The binder covered a helical surface of 4-carboxymuconolactone decarboxylase from Pseudomonadota, where charged side chains lay alongside patches of nonpolar ones. All structures and binding effects described here were computed, not measured.

Target sequence: MKDAMERGLAVFEQLRGAERARNMADSMTDGKFGASMAALSIDFVFGSVWAREGLDRRARSLVTLGILIALRQRDELKNHVRIALTNGLSMGEIEEVMIQASVYAGFPAAHTASNAAAEVLEALEIERGSAVNGR

Starting sequence of the 79-residue minibinder: SMSEEEEEELKKEIRRLFRKAMKVLERAGESGSLSEEQISAFEKLIENAAKQPDGEEKKEKLKQILVEIFEEMENSNMI

The two are predicted to dock like this:
Amino acid sequence: MKDAMERGLAVFEQLRGAERARNMADSMTDGKFGASMAALSIDFVFGSVWAREGLDRRARSLVTLGILIALRQRDELKNHVRIALTNGLSMGEIEEVMIQASVYAGFPAAHTASNAAAEVLEALEIERGSAVNGR
Amino acid sequence: SMSEEEEEELKKEIRRLFRKAMKVLERAGESGSLSEEQISAFEKLIENAAKQPDGEEKKEKLKQILVEIFEEMENSNMI
């Protein structure tokens, strides 16, 4: 059985990628301002909440997206659109979350979220175009 | 070598990438996802790339700068 810190780094890597996981692991122990919050993020958010088996990762992403739309947390929403795609949601399913949220969080919040998701899609196209063209 | 149509399309794409990069930096400044120092550094990179002749190399450099901006903005997200 792994402790929450080890589990959290593994989950973080699965959601955000190996390079960011290495950077996060380094920042937890670098002694700079923010190191304690980084460690709590890994230990609690990823190791103690995202790692739970009571909801699968797709379902956790659906809940997270809905909350971030309602709170109008644009940058964190963009981060979780990328995570949702990694967890197997399609852009069409992400759009359905925004449609659903328009009823309960309000149409302006859902519209802002739709624009933020479109920005992620454009960024992904630019990122993929650069890698493909470089071959 | 390049037709006038191909050259014009390349210049159009370069202008699009330039505008996109500047807009992304403006939003990053408003949201605080990048520091003023980071924004200034990226602005200098974009300006230096813009001084180069229009061509595939300039287009690819602007794409590369955009990818770096996206990566730095994502680094600010902890959860």
């Amino acid at each position: 059985m792994k402790d929450a810190m080890e589990r959290g780094l593994a989950v973080f890597e699965q959601l955000r990628g190996a390079e960011r996981a290495r950077n996060m692991a380094d920042s937890m122990t670098d002694g700079k301002f923010g190191a304690s919050m980084a460690a709590l993020s890994i230990d609690f958010v990823f190791g103690s909440v995202w790692a739970r088996e009571g909801l699968d990762r797709r379902a956790r992403s659906l809940v997270t997206l809905g909350i971030l739309i309602a709170l109008r947390q644009r940058d964190e929403l963009k981060n979780h659109v990328r995570i949702a795609l990694t967890n197997g949601l399609s852009m069409g399913e992400i759009e359905e979350v925004m449609i659903q949220a328009s009823v309960y969080a309000g149409f302006p919040a859902a519209h802002t979220a739709s624009n933020a998701a479109a920005e992620v899609l454009e960024a992904l196209e630019i990122e993929r175009g650069s890698a493909v063209n470089g071959r | 070598s390049m037709s006038e149509e191909e050259e014009e399309e390349l210049k159009k794409e370069i202008r699009r990438l330039f505008r996109k990069a500047m807009k992304v930096l403006e939003r990053a400044g408003e949201s605080g996802s990048l520091s003023e120092e980071q924004i200034s550094a990226f602005e200098k990179l974009i300006e230096n790339a813009a001084k180069q002749p229009d061509g595939e190399e300039k287009k690819e450099k602007l794409k590369q700068i955009l990818v770096e901006i996206f990566e730095e903005m994502e680094n600010s997200n902890m959860i």

The binder's first helix faced target Glu119, Glu122 and Asp75. Its third helix lay over target Ala123, Ile126 and Glu127 and reached target Arg20 and Arg82. Its C-terminal tail rested against target Met37, Ala38, Ser41 and Val45. Each mutant was compared with the parent sequence, meaning the best design up to that point.

## Mutant 1

The Glu60Asn, Glu71Asp, Asn77Arg and Ile79Ala mutant was predicted to be a far worse binder than the parent sequence. It could not be placed reliably on the target. Binder Glu60 and Glu71 had been peripheral, whereas Asn77 had made a backbone hydrogen bond with target Arg16 and Ile79 had packed against target Val45. Added positive charge near Arg16 or lost nonpolar bulk may have been responsible. The mutant was discarded.

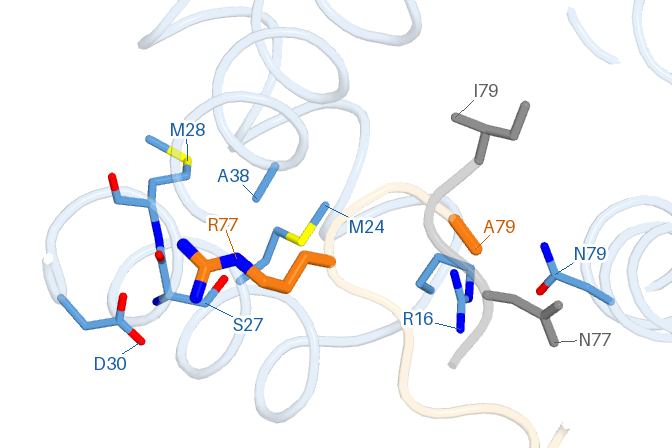
Asn77Arg and Ile79Ala, laid onto the parent's pose near target Arg16, Met24, Ala38 and Asn79, with old side chains in gray, new ones in orange and target residues in blue. Each close-up shows one of several predicted models, with close polar atoms joined by dashes; a bond that most other predictions lack is treated as absent in the text.

## Mutant 2

Once Phe70Asn and Asn77Ile were in the sequence, predicted affinity was about unchanged. Binder Phe70 had packed against target Ala123, Ile126 and Glu127, contacts that the smaller asparagine largely gave up. Binder Ile77 kept the backbone hydrogen bond with target Arg16 and added packing on target Asp75 and Glu76, so gain and loss may have cancelled. The parent was retained.

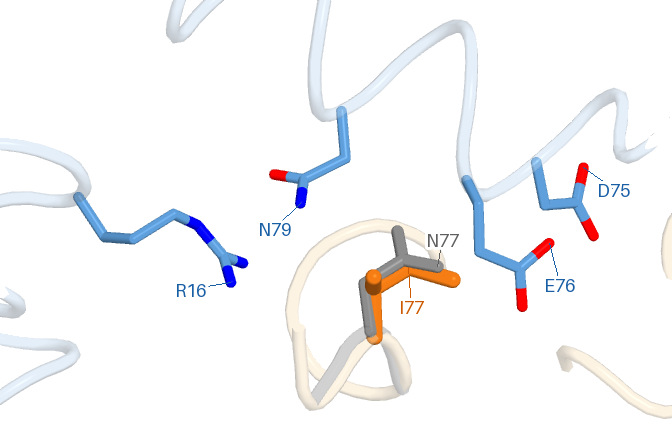
Asn77Ile with target Arg16, Asp75, Glu76 and Asn79.

## Mutant 3

Relative to the parent sequence, Lys20Asn with Leu66Val probably bound far worse. No dependable pose emerged. Binder Lys20 had packed and formed a salt bridge with target Glu122, and binder Leu66 had packed against target Ile126. Both replacements were shorter and may have fallen out of reach. Neither was kept.

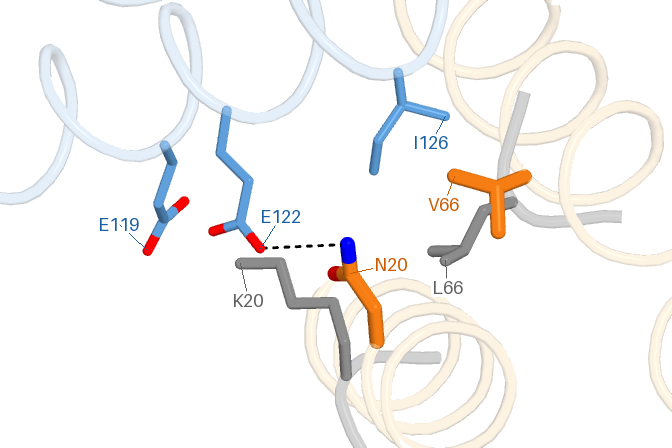
Lys20Asn and Leu66Val with target Glu119, Glu122 and Ile126.

## Mutant 4

The mutant carrying Arg27Lys, Phe70Glu, Glu71Leu and Glu74Arg was a far worse binder than its parent in the prediction. Its position on the target was unresolved. Binder Glu74 had formed salt bridges with target Arg20 and Arg82, which an arginine would be expected to repel. Binder Glu70 likewise brought acid toward target Glu127, and Lys27 may have altered the salt bridge with target Glu119. The causes could not be separated, and the parent stood.

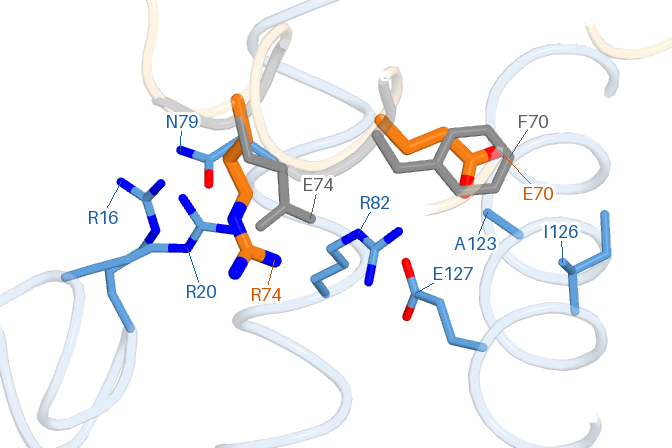
Glu74Arg and Phe70Glu, laid onto the parent's pose near target Arg20, Arg82, Ile126 and Glu127.

## Mutant 5

With Lys63Gln and Met78Leu in place, computed affinity was higher. Binder Lys63 had only grazed the target, whereas Gln63 hydrogen-bonded to target Asn133, a natural pairing of amides. Binder Leu78 kept the methionine's packing on target Met37 and Ala38 and also reached target Met24, suggesting that a branched side chain suited this nonpolar patch. Either mutation could have contributed, and both entered the parent sequence.

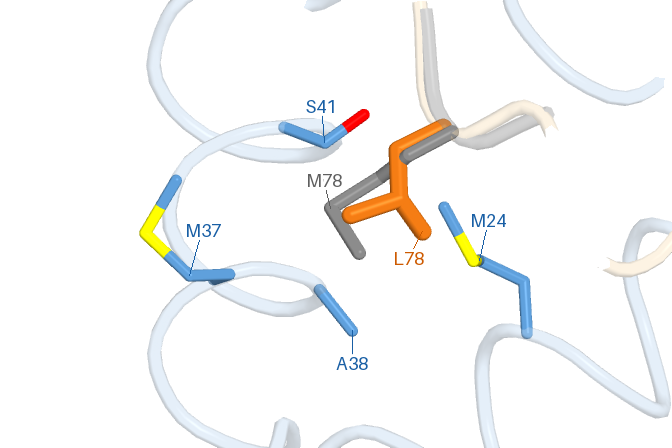
Met78Leu with target Met24, Met37, Ala38 and Ser41.

## Mutant 6

Compared with the parent sequence, Gln64Phe with Asn75Tyr was expected to bind far worse. The model found no convincing arrangement of the complex. Binder Gln64 had only brushed target Ser130, but binder Asn75 had hydrogen-bonded to target Arg20. Large aromatic rings may have fitted poorly at these polar sites. Both mutations were dropped.

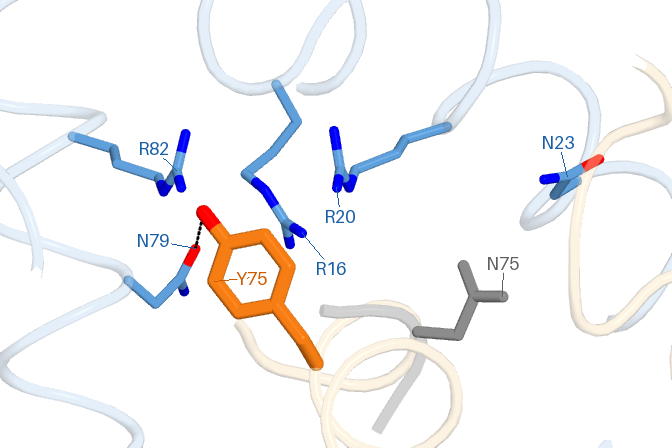
Asn75Tyr with target Arg16, Arg20, Asn23, Asn79 and Arg82.

## Mutant 7

The Glu60Leu, Gln64Ser, Glu74Asp and Asn75Tyr mutant was modelled as a far worse binder than its parent. It too lacked a reliable pose. Binder Asp74 kept the negative charge but may have been too short to bridge target Arg20 and Arg82, and Leu60 replaced a glutamate that had packed on target Asn133. Asn75Tyr, shared with the previous mutant, was also suspect. The parent was unchanged.

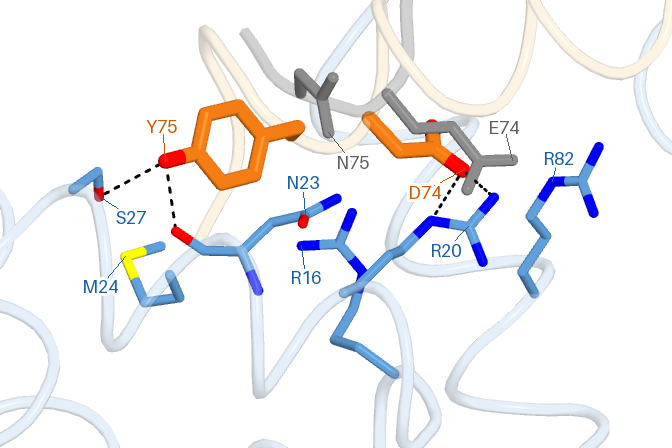
Glu74Asp and Asn75Tyr with target Arg16, Arg20, Asn23 and Arg82.

## Mutant 8

After Ser31Gln and Leu66Lys were introduced, predicted affinity was far lower. No binding mode could be assigned with confidence. Binder Ser31 had sat at the edge of target Asp75, while binder Leu66 had packed on target Ile126. A charged lysine against that hydrocarbon side chain was a plausible cause, though the larger Gln31 could also have interfered. The pair was set aside.

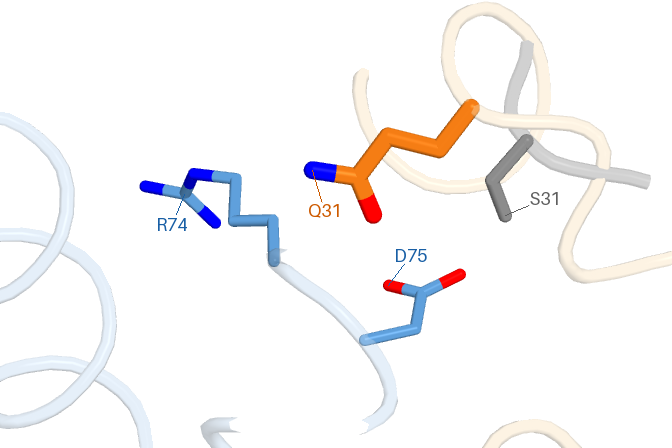
Ser31Gln with target Arg74 and Asp75.

## Mutant 9

Relative to the parent sequence, Lys59Tyr with Ile79Leu probably bound about the same. Binder position 59 made only glancing contact with target Asn133 as either residue. Binder Leu79 preserved the packing on target Val45 and the backbone hydrogen bond with target His80, and also engaged target Glu76. Either aliphatic isomer therefore seemed acceptable at the terminus. The parent was kept.

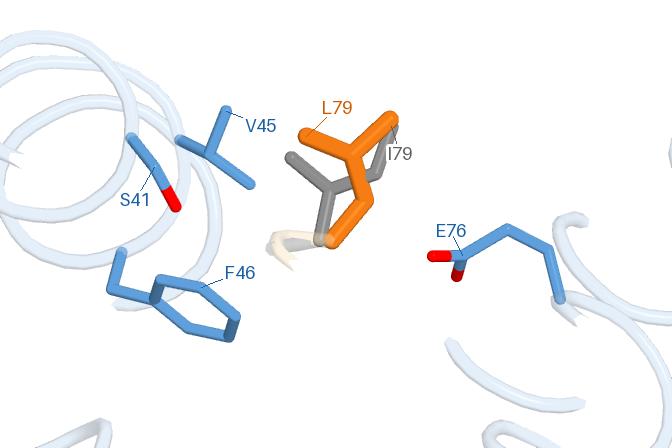
Ile79Leu with target Ser41, Val45, Phe46 and Glu76.

## Mutant 10

The Glu71Gln mutant was predicted to be about as good a binder as the parent sequence. Binder Glu71 had lain near the like charge of target Glu19, and the neutral glutamine removed that pairing while only skimming target Arg20. The repulsion had presumably cost little. The mutation was not adopted at this step.

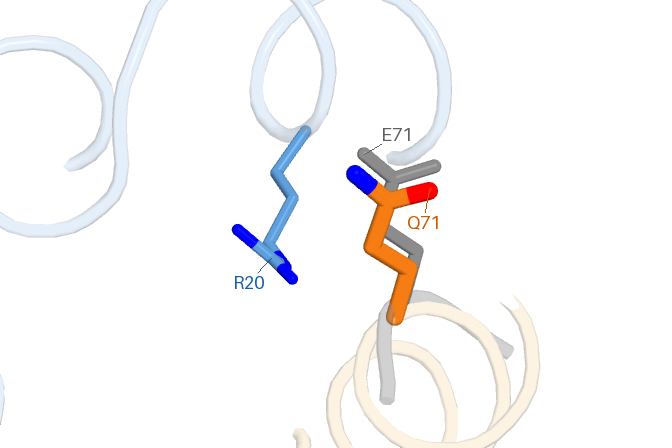
Glu71Gln with target Arg20.

## Mutant 11

Once Lys20Ile was in the sequence, computed affinity was higher. Binder Ile20 gave up the lysine's salt bridge with target Glu122 but still packed against Glu122 and target Ile126, and binder Arg16 gained a salt bridge with target Glu125. Nonpolar packing thus appeared to matter more than charge at position 20, consistent with the earlier poor showing of the mutant containing Asn20. This mutant became the parent.

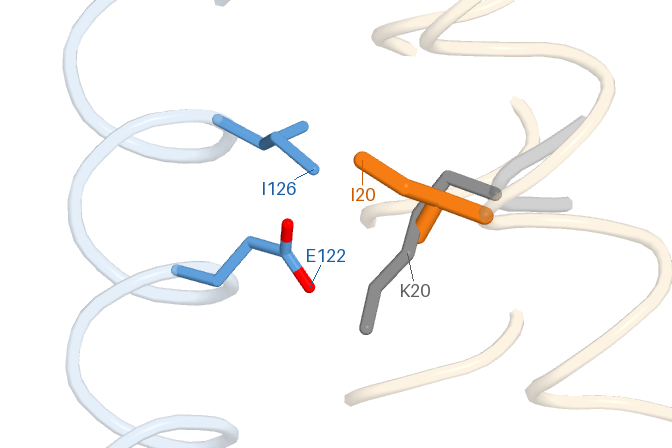
Lys20Ile with target Glu122 and Ile126.

## Mutant 12

Against the parent sequence, Leu66Ile was expected to bind far worse. Binder Ile66 still packed on target Ile126, but binder Phe70 lost its packing on target Ile126 and Glu127, and binder Arg16 lost its salt bridge with target Glu122. Branching at the beta carbon, shared with the valine tried earlier, may have disturbed how the helices sat, although the contacts did not fully explain so large an effect. Leu66 was retained.

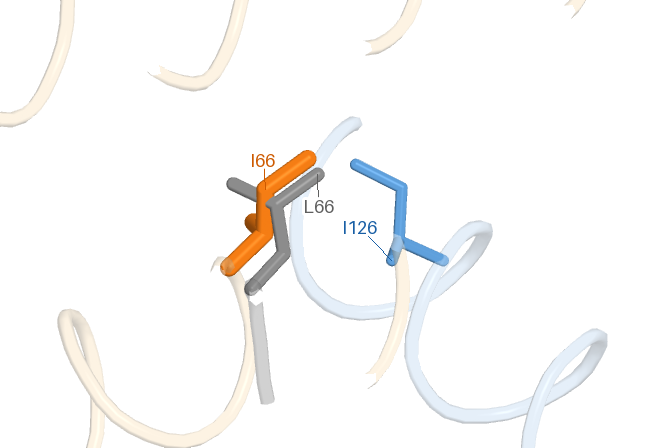
Leu66Ile with target Ile126.

## Mutant 13

The Lys23Arg and Val24Glu mutant was a better predicted binder than its parent. Neither original residue had made lasting contact with the target. Binder Arg23 formed salt bridges with target Glu119 and Glu122, and binder Glu24 formed one with target Lys78, despite lying near target Glu119. The new charge pairs apparently outweighed that repulsion, and both mutations were carried forward.

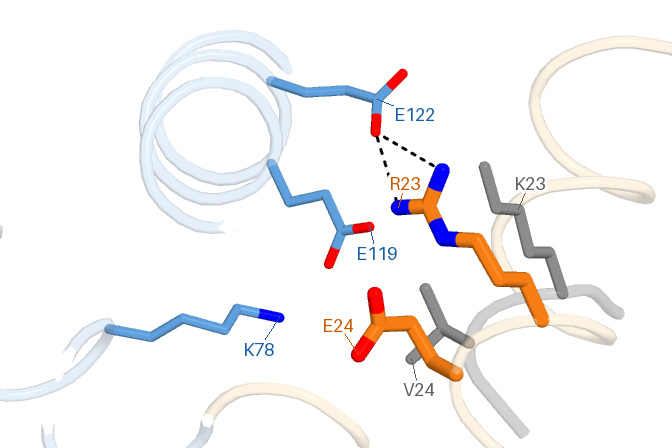
Lys23Arg and Val24Glu with target Lys78, Glu119 and Glu122.

## Mutant 14

With Ser33Leu, Phe70Tyr, Glu71Gln and Asn77Val in the sequence, modelled affinity was higher. Binder Leu33 packed on target Asp75, where serine had made no steady contact. Binder Val77 also reached Asp75 while keeping the backbone hydrogen bond with target Arg16. Binder Tyr70 preserved the phenylalanine's packing, and Gln71 shed both the repulsion from target Glu19 and a salt bridge with target Arg20. Added packing around Asp75 was a possible explanation, but no single mutation could be credited. All four joined the parent sequence.

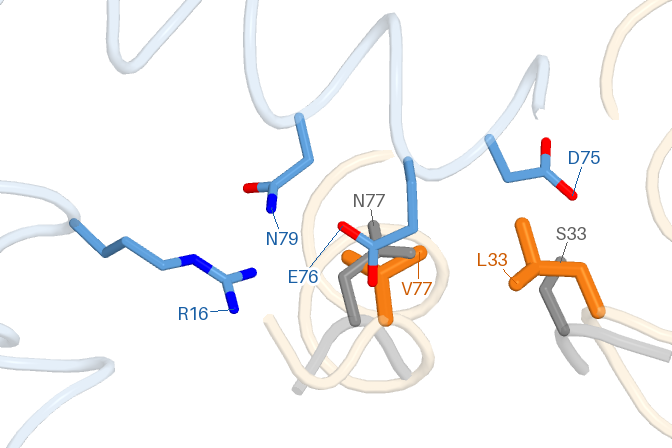
Asn77Val and Ser33Leu with target Arg16, Asp75, Glu76 and Asn79.

## Mutant 15

Relative to the parent sequence, Glu24Tyr with Leu78Met probably bound far worse. Binder Tyr24 lost the salt bridge with target Lys78, and neighbouring Arg23 lost its hold on target Glu119. Binder Met78 no longer packed on target Met24 or Ala38 as leucine had. Either site could have accounted for the decline, and neither mutation was kept.

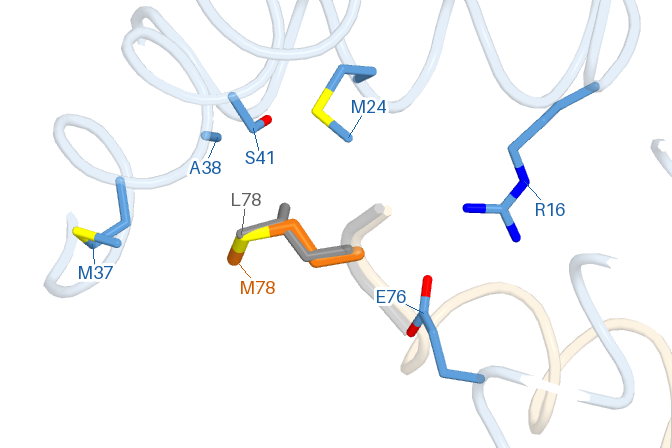
Leu78Met with target Met24, Met37, Ala38, Ser41 and Glu76.

## Mutant 16

The Gln63Leu and Leu78Phe mutant was predicted to be a worse binder than its parent. Binder Leu63 could not reproduce the glutamine's hydrogen bond with target Asn133 and also lost its packing on target Ile126. Binder Phe78 lost packing on target Met37 and Ala38 and the backbone hydrogen bond with target Glu76, perhaps because the rigid ring fitted poorly. The parent was retained.

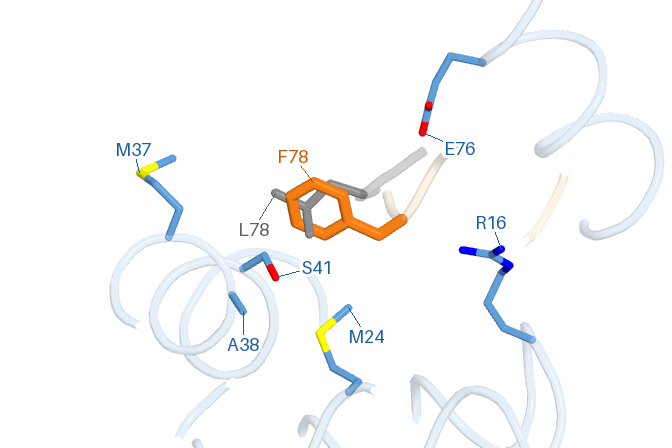
Leu78Phe with target Met24, Met37, Ala38, Ser41 and Glu76.

## Final design and the target's preferences

Mutant 14 was the best design overall, with a confidently modelled interface and far better predicted binding than the start. It carried Lys20Ile, Lys23Arg, Val24Glu, Ser33Leu, Lys63Gln, Phe70Tyr, Glu71Gln, Asn77Val and Met78Leu.

Final sequence: SMSEEEEEELKKEIRRLFRIAMRELERAGESGLLSEEQISAFEKLIENAAKQPDGEEKKEKLQQILVEIYQEMENSVLI

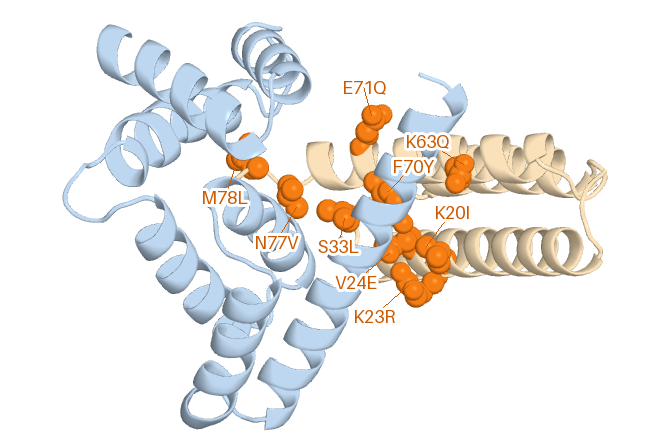
The final complex, with the target in pale blue, the binder in pale orange and side chains differing from the start as orange spheres.

The predictions favored nonpolar packing around target Ile126, and the single mutations gave the clearest evidence: isoleucine over lysine at binder position 20, and leucine over isoleucine at 66. An aromatic ring at binder position 70 completed this cluster, although a mutant with asparagine there was tolerated.

The remaining preferences rested largely on combined mutations. Around the cluster, the favored designs matched the target's charges, with binder Arg16, Arg23 and Arg27 facing target Glu125, Glu122 and Glu119, binder Glu24 facing target Lys78, and binder Glu74 between target Arg20 and Arg82. Binder Gln63 and Asn75 supplied hydrogen bonds to target Asn133 and Arg20. Aliphatic residues were favored at binder positions 33 and 77 beside target Asp75, with leucine at 78 against target Met24, Met37 and Ala38, and isoleucine or leucine at 79 against target Val45.

The predictions argued against replacing binder Leu66, shortening Glu74 or reversing its charge, placing aromatic rings at binder positions 24, 75 or 78, and combining arginine at 77 with alanine at 79.